Engineer: How does the starting design sit? It is an antibody Fv against a STAS domain-containing protein from Marinagarivorans.

Target: MSQSVELELPENLTVAHVQALHEQLETLVDDKKNDSIIAHAKDVRRVDTAGLQLLLVAKEAAKERQISWVWDEPSDVLVGGARLLGMHTKLDIQ

Starting design: VH: QVQLQQSGPELVRPGASVKISCKASGYTFTKYIINWVKQRPGQGLEWIGWIGPRRGKTKYNEKFKGKATLTVDKSSSTAFMQLSSLTSEDSAVYFCATKVDLSEEYWGQGTTVTVSS VL: DIVMTQAAFSNPVTLGTSASISCRSSKSLQEPNGPARLYWYLQRPGQSPQLLIYRTLNRASGVPDRFSGSGSGTDFALRISRVEAEDVGVYYCGQDTDLRSTFGTGTKLELK

Co-folded model of the target and the binder:
Amino acid sequence: MSQSVELELPENLTVAHVQALHEQLETLVDDKKNDSIIAHAKDVRRVDTAGLQLLLVAKEAAKERQISWVWDEPSDVLVGGARLLGMHTKLDIQ
Amino acid sequence: QVQLQQSGPELVRPGASVKISCKASGYTFTKYIINWVKQRPGQGLEWIGWIGPRRGKTKYNEKFKGKATLTVDKSSSTAFMQLSSLTSEDSAVYFCATKVDLSEEYWGQGTTVTVSS
Amino acid sequence: DIVMTQAAFSNPVTLGTSASISCRSSKSLQEPNGPARLYWYLQRPGQSPQLLIYRTLNRASGVPDRFSGSGSGTDFALRISRVEAEDVGVYYCGQDTDLRSTFGTGTKLELK
Repeated sequence: MSQSVELELPENLTVAHVQALHEQLETLVDDKKNDSIIAHAKDVRRVDTAGLQLLLVAKEAAKERQISWVWDEPSDVLVGGARLLGMHTKLDIQ
Repeated sequence: QVQLQQSGPELVRPGASVKISCKASGYTFTKYIINWVKQRPGQGLEWIGWIGPRRGKTKYNEKFKGKATLTVDKSSSTAFMQLSSLTSEDSAVYFCATKVDLSEEYWGQGTTVTVSS
Repeated sequence: DIVMTQAAFSNPVTLGTSASISCRSSKSLQEPNGPARLYWYLQRPGQSPQLLIYRTLNRASGVPDRFSGSGSGTDFALRISRVEAEDVGVYYCGQDTDLRSTFGTGTKLELK
């Protein structure tokens, strides 16, 4: 059965705020004990290209490691930002 | 030592509800999902759903939507499953399970629910 | 939902010989970057299920090397070399595509 770890995304996914998230994401995707990540995205209220690129890189790194990525309640801001930048298909986000 | 300790057997009447507990120890409770599985007497395993303890995110087998409700209490490291509108089809052993590593999966001892008329 | 199919019984086996248990999925479980997310469990009489094999090929912690898994796509097998008395029980395959688990109906291993 599924093993899954939970990740809380911050309110700000912007270039000024992504360093701590980058370190957290590296820890999750590099941990060979992890099988799936549930990304809680309800609280995301600001995004920029740097934040969305970080999520895309992390999701792609997870895929390479056979770690499933599941979105939980992605905010309208996150979904809208992904659509505006043409990244919503690669992020598999509605 | 990772351990999932389930509540004791339940004898209940049709139409009632029952709430089963699953107390976790030996790992960080909020890090991993808890799965719930049904096994009717002499039959196979049926996945009910899982709950993520951090936000209470759930995913259900469609057959159990409206029948099972999964919750957690983070302060006691305990997961719960409530079964509603009980019928004889709900008479089964119910397991909770968690996986803290790809190679390590832990199951509770099972809780027998008997629905008698 | 992905349906997992198993025969209800294996052929009875003699202690010390090999057994093989088959599992078929209603849809391909093929993964782009590795083995399918297919699992094997043993449930001994009166016990909770025990994970034997994860991701088709890998033995879980503490599982003897006489257990091995194989297969891809829709067809999977568990092989038990040198069957021992403690191997008696019901064997379930399972999968968890999209974090939605389904199990096979179980195959009972019996000794002659």

Analyst: The target's N-terminal M1 and S2 tuck between the heavy and light chains. Heavy loops follow the adjoining strand and form salt bridges with target E8, D43 and D72, while light arginines pair with target D35. Numbering runs sequentially along each chain. All structures and binding effects here are computed, not measured.

Engineer: What happens with heavy N35Q and K99L?

Analyst: Predicted affinity falls. Heavy L99 adds contact with target M1, but heavy Q35 lacks the asparagine's hydrogen bond to the target S2 backbone, and heavy E105 lets go of M1. The longer amide may fit poorly, though either mutation could be responsible.

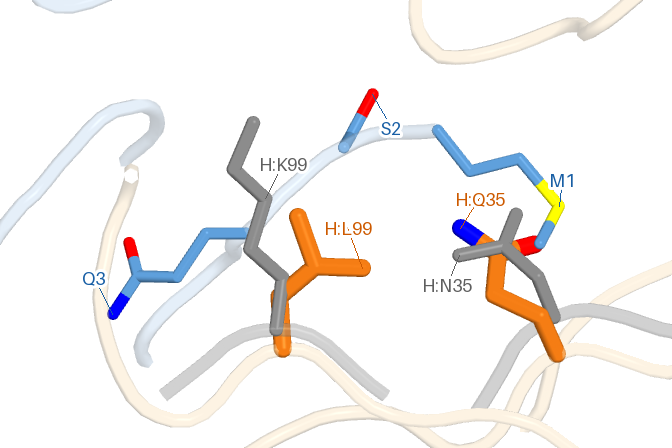
Heavy N35Q and K99L near target M1, S2 and Q3, with old side chains gray, new ones orange and target residues blue. Throughout, dashed lines are the polar contacts of just the one model drawn; only those that persist from model to model count as bonds in the text.

Engineer: And heavy K99A with light N33Y?

Analyst: The pair is computed to be favorable and becomes the running best. Heavy A99 keeps contact with target Q3 but leaves S2. Light Y33 trades a hydrogen bond to the target K63 backbone for contact with K63 and E64. An aromatic ring may suit those long helix side chains, but the credit cannot be divided.

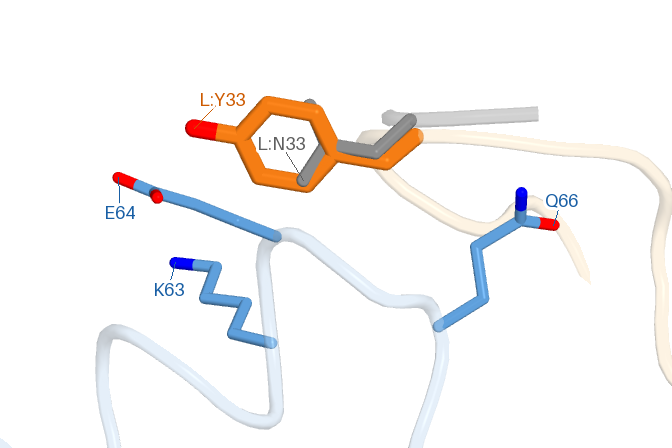
Light N33Y beside target K63, E64 and Q66.

Engineer: How about heavy K57L and D101S?

Analyst: That step comes out behind in the prediction. Heavy L57 still meets target H40, and heavy S101 still meets target K33, but both lose their charge. The backbone hydrogen bond between heavy I33 and target S4 also goes, suggesting a looser hold on the strand.

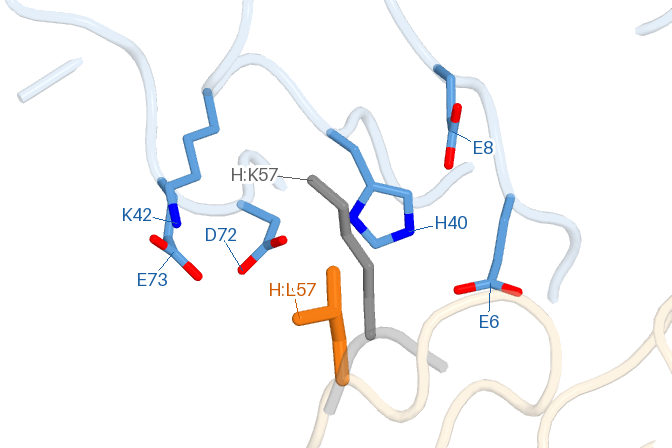
Heavy K57L among target E6, E8, H40, K42, D72 and E73.

Engineer: What does light D96S do?

Analyst: Predicted affinity rises, so it joins the running best. The aspartate's hydrogen bonds to target S2 give way to serine contact with M1, and heavy K31 gains a backbone hydrogen bond with target E6. In the starting design the aspartate lies near target D35, so a small neutral residue may relieve repulsion.

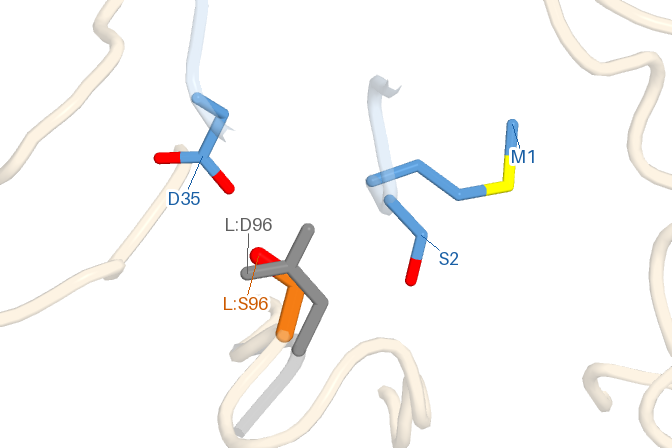
Light D96S near target M1, S2 and D35, with the old binder overlaid on the new pose.

Engineer: What about heavy Y32T and R54D?

Analyst: The design is much less likely to bind, by the model. Heavy residue 32 shifts from target V5 to Q3. Heavy D54 loses the arginine's hold on target E6, E8 and H40. A carboxylate facing those glutamates is a plausible cause, though the lost aromatic ring may matter too.

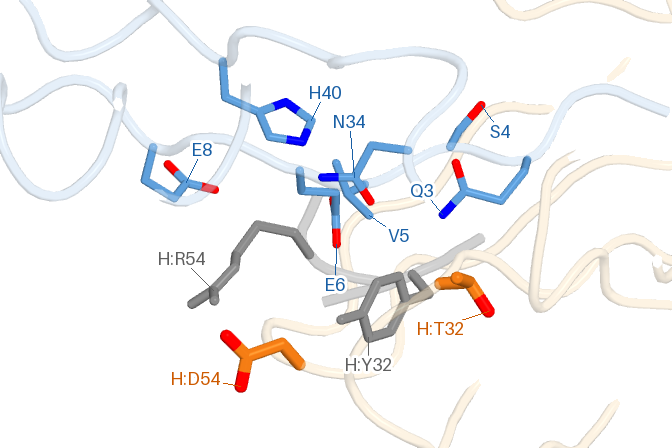
Heavy Y32T and R54D with target Q3, S4, V5, E6, E8, N34 and H40.

Engineer: And heavy D101S alone?

Analyst: It is computed to be strongly unfavorable. Serine still touches target K33 but cannot complement its positive charge, which may be the cost. Elsewhere, heavy I33 and N35 lose their contacts with target S2.

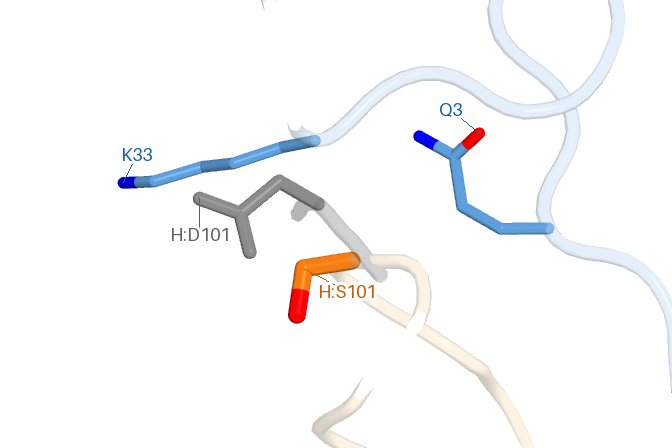
Heavy D101S beside target Q3 and K33.

Engineer: Suppose heavy D101S comes with light Y39L?

Analyst: Predicted affinity is essentially unchanged, and the running best stays. Heavy S101 again touches target K33. Light Y39 only grazes target M1 and D35, and leucine grazes just M1. Leucine seems to offset the serine's penalty, so the aspartate's value depends on context, but the contacts do not show how.

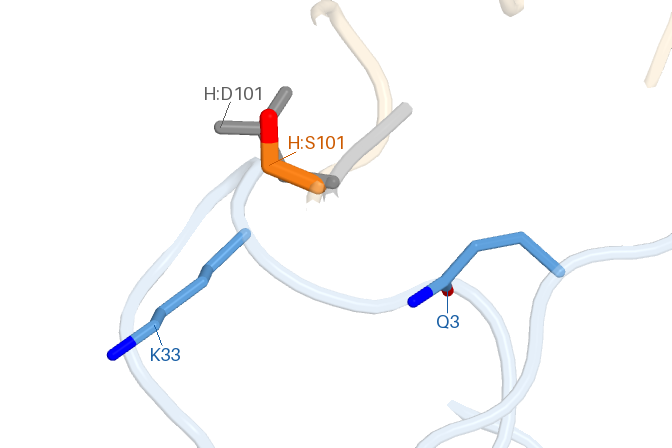
Heavy D101S with target Q3 and K33.

Engineer: How do light Y39R and S96R fare?

Analyst: They come out far behind in the prediction. Light R39 hydrogen-bonds to the target M1 backbone, and light R96 to target S2 and S4. Yet heavy K31 loses its bond to target E6, and heavy I33 slips off S2 and Q3. Two bulky cations probably crowd the space around the N-terminus.

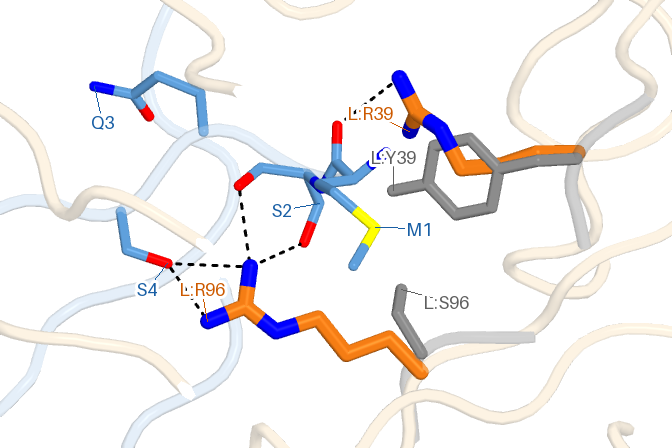
Light Y39R and S96R around target M1, S2, Q3 and S4, with the old binder overlaid on the new pose.

Engineer: What follows from heavy R55I and L102E?

Analyst: Predicted affinity falls sharply. Heavy I55 touches target E8 and H40, but the salt bridges to E8 and D43 are gone. Heavy E102 abandons leucine's contacts along target K33 to D35 and brings a negative charge near D35. Both mutations look poorly matched to acidic surroundings.

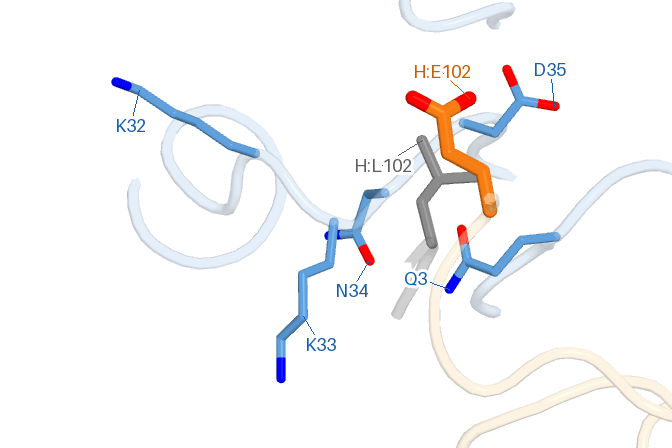
Heavy L102E by target Q3, K32, K33, N34 and D35.

Engineer: And light R55Q?

Analyst: That mutation is computed to be unfavorable. The arginine forms a salt bridge with target D35 and hydrogen-bonds to the N34 and Q66 backbones, whereas glutamine only brushes D35 and Q66. Reach and positive charge both appear useful here.

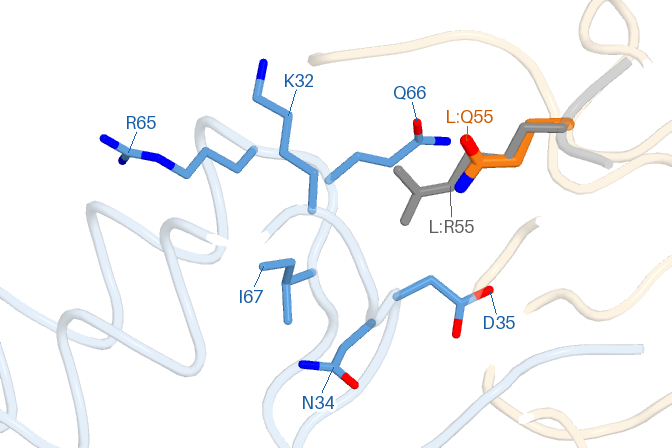
Light R55Q among target K32, N34, D35, R65, Q66 and I67.

Engineer: What about heavy N35D with G52L?

Analyst: By the model, binding becomes far less likely. Heavy D35 keeps contact with target M1 but loses the bond to the S2 backbone, perhaps because it lacks an amide donor. Heavy L52 presses against target E6 and I38, where glycine leaves room, and heavy K31 loses its bond to E6. Bulk may be displacing the strand.

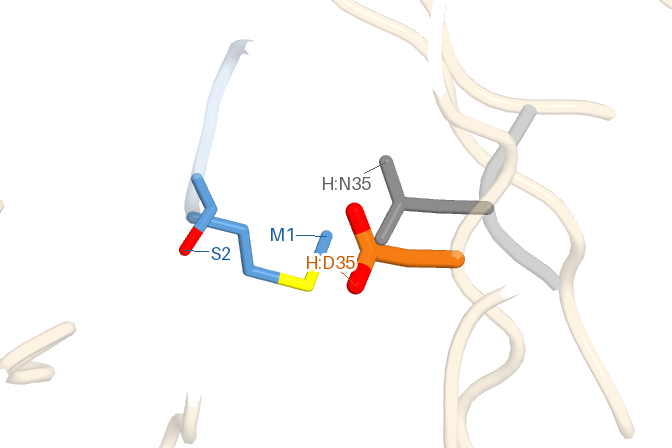
Heavy N35D next to target M1 and S2.

Engineer: And heavy N35S with A97Y?

Analyst: The prediction puts this step far behind. Heavy S35 loses contact with target M1 and the bond to S2. Heavy Y97 reaches the M1 backbone with a hydrogen bond, but heavy V37 no longer touches M1. Serine may be too short, tyrosine too large, or both.

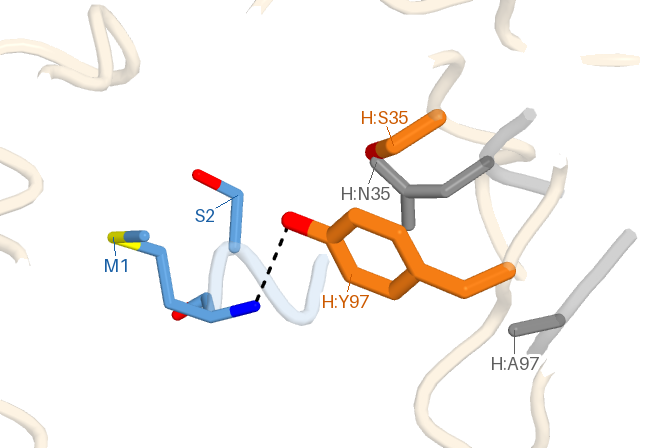
Heavy N35S and A97Y around target M1 and S2.

Engineer: How do light T56V and L99M do?

Analyst: They come out ahead in the prediction and enter the running best. Light residue 56 has no lasting target contact either way. Light M99 retains the backbone hydrogen bond to target S2 and the contact with S36, and now nestles against S2 as well. Its flexibility may improve the fit, although an indirect effect of valine is possible.

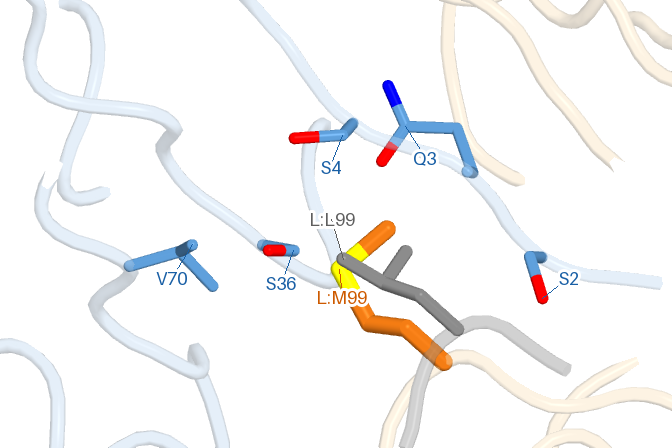
Light L99M with target S2, Q3, S4, S36 and V70.

Engineer: What does heavy G52S do?

Analyst: Predicted affinity falls. Serine adds hydrogen bonds to target E6 and H40, where glycine hardly makes contact, but heavy K57 loses its salt bridge to target D72 and heavy L102 leaves target Q3. As with leucine, a side chain here may disturb the wider fit.

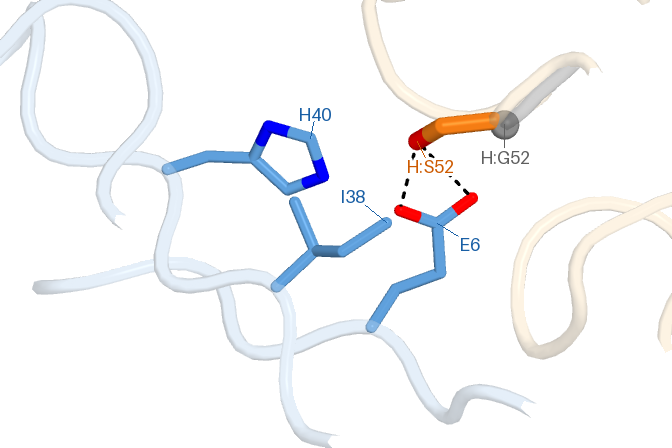
Heavy G52S near target E6, I38 and H40.

Engineer: And light R37Y with Y39I?

Analyst: Together they are computed to be strongly unfavorable. Light Y37 keeps a bond to the target Q66 backbone and rests against D35, but the salt bridge disappears. Light I39 still touches target M1 but cannot hydrogen-bond to D35. Stripping polar partners from that aspartate likely explains the drop.

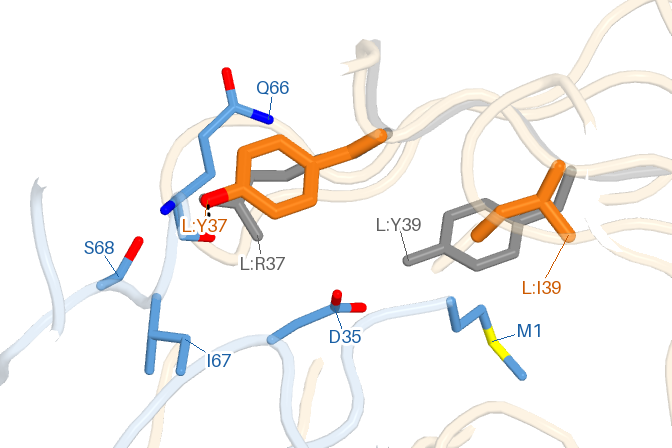
Light R37Y and Y39I with target M1, D35, Q66, I67 and S68.

Engineer: What about heavy Y32W and D101G?

Analyst: This design is much less likely to bind, by the model. Heavy W32 keeps contact with target V5 and adds Q3, while heavy G101 all but loses target K33. Removing the aspartate may again be costly, but tryptophan's effect is not isolated.

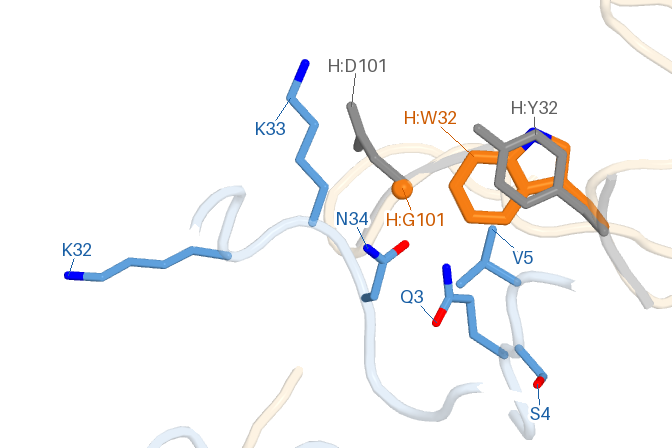
Heavy Y32W and D101G with target Q3, S4, V5, K32, K33 and N34.

Engineer: Which design is best overall?

Analyst: The one carrying heavy K99A and light N33Y, T56V, D96S and L99M. It comes out far ahead of the start in the prediction, with a confidently modelled interface.

Final design: VH: QVQLQQSGPELVRPGASVKISCKASGYTFTKYIINWVKQRPGQGLEWIGWIGPRRGKTKYNEKFKGKATLTVDKSSSTAFMQLSSLTSEDSAVYFCATAVDLSEEYWGQGTTVTVSS VL: DIVMTQAAFSNPVTLGTSASISCRSSKSLQEPYGPARLYWYLQRPGQSPQLLIYRVLNRASGVPDRFSGSGSGTDFALRISRVEAEDVGVYYCGQSTDMRSTFGTGTKLELK

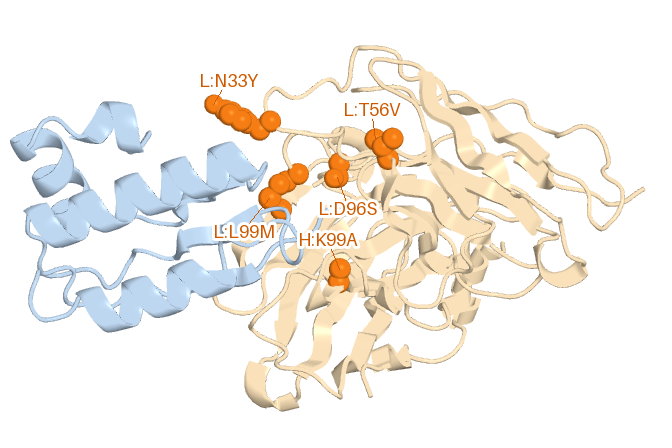
The final complex, with the target pale blue, the binder pale orange and side chains that differ from the start as orange spheres.

Engineer: So what does this target want from a binder?

Analyst: The predictions favor a snug pocket for target M1 and S2, lined by framework hydrophobes, the heavy N35 amide and a small neutral residue at light 96. Along the target strand, they favor backbone pairing through heavy K31 and I33, with glycine at heavy 52. Positive charge suits the acidic patches: heavy R54, R55 and K57 near target E6, E8, D43 and D72, and light R37 and R55 at target D35. Heavy D101 and L102 cover the target K33 loop. Heavy A99 and light Y33, V56 and M99 have support only within paired mutations.

The predictions argue against crowding the N-terminal pocket, placing carboxylates beside target acids, and accepting new hydrogen bonds at the expense of existing salt bridges or strand pairing.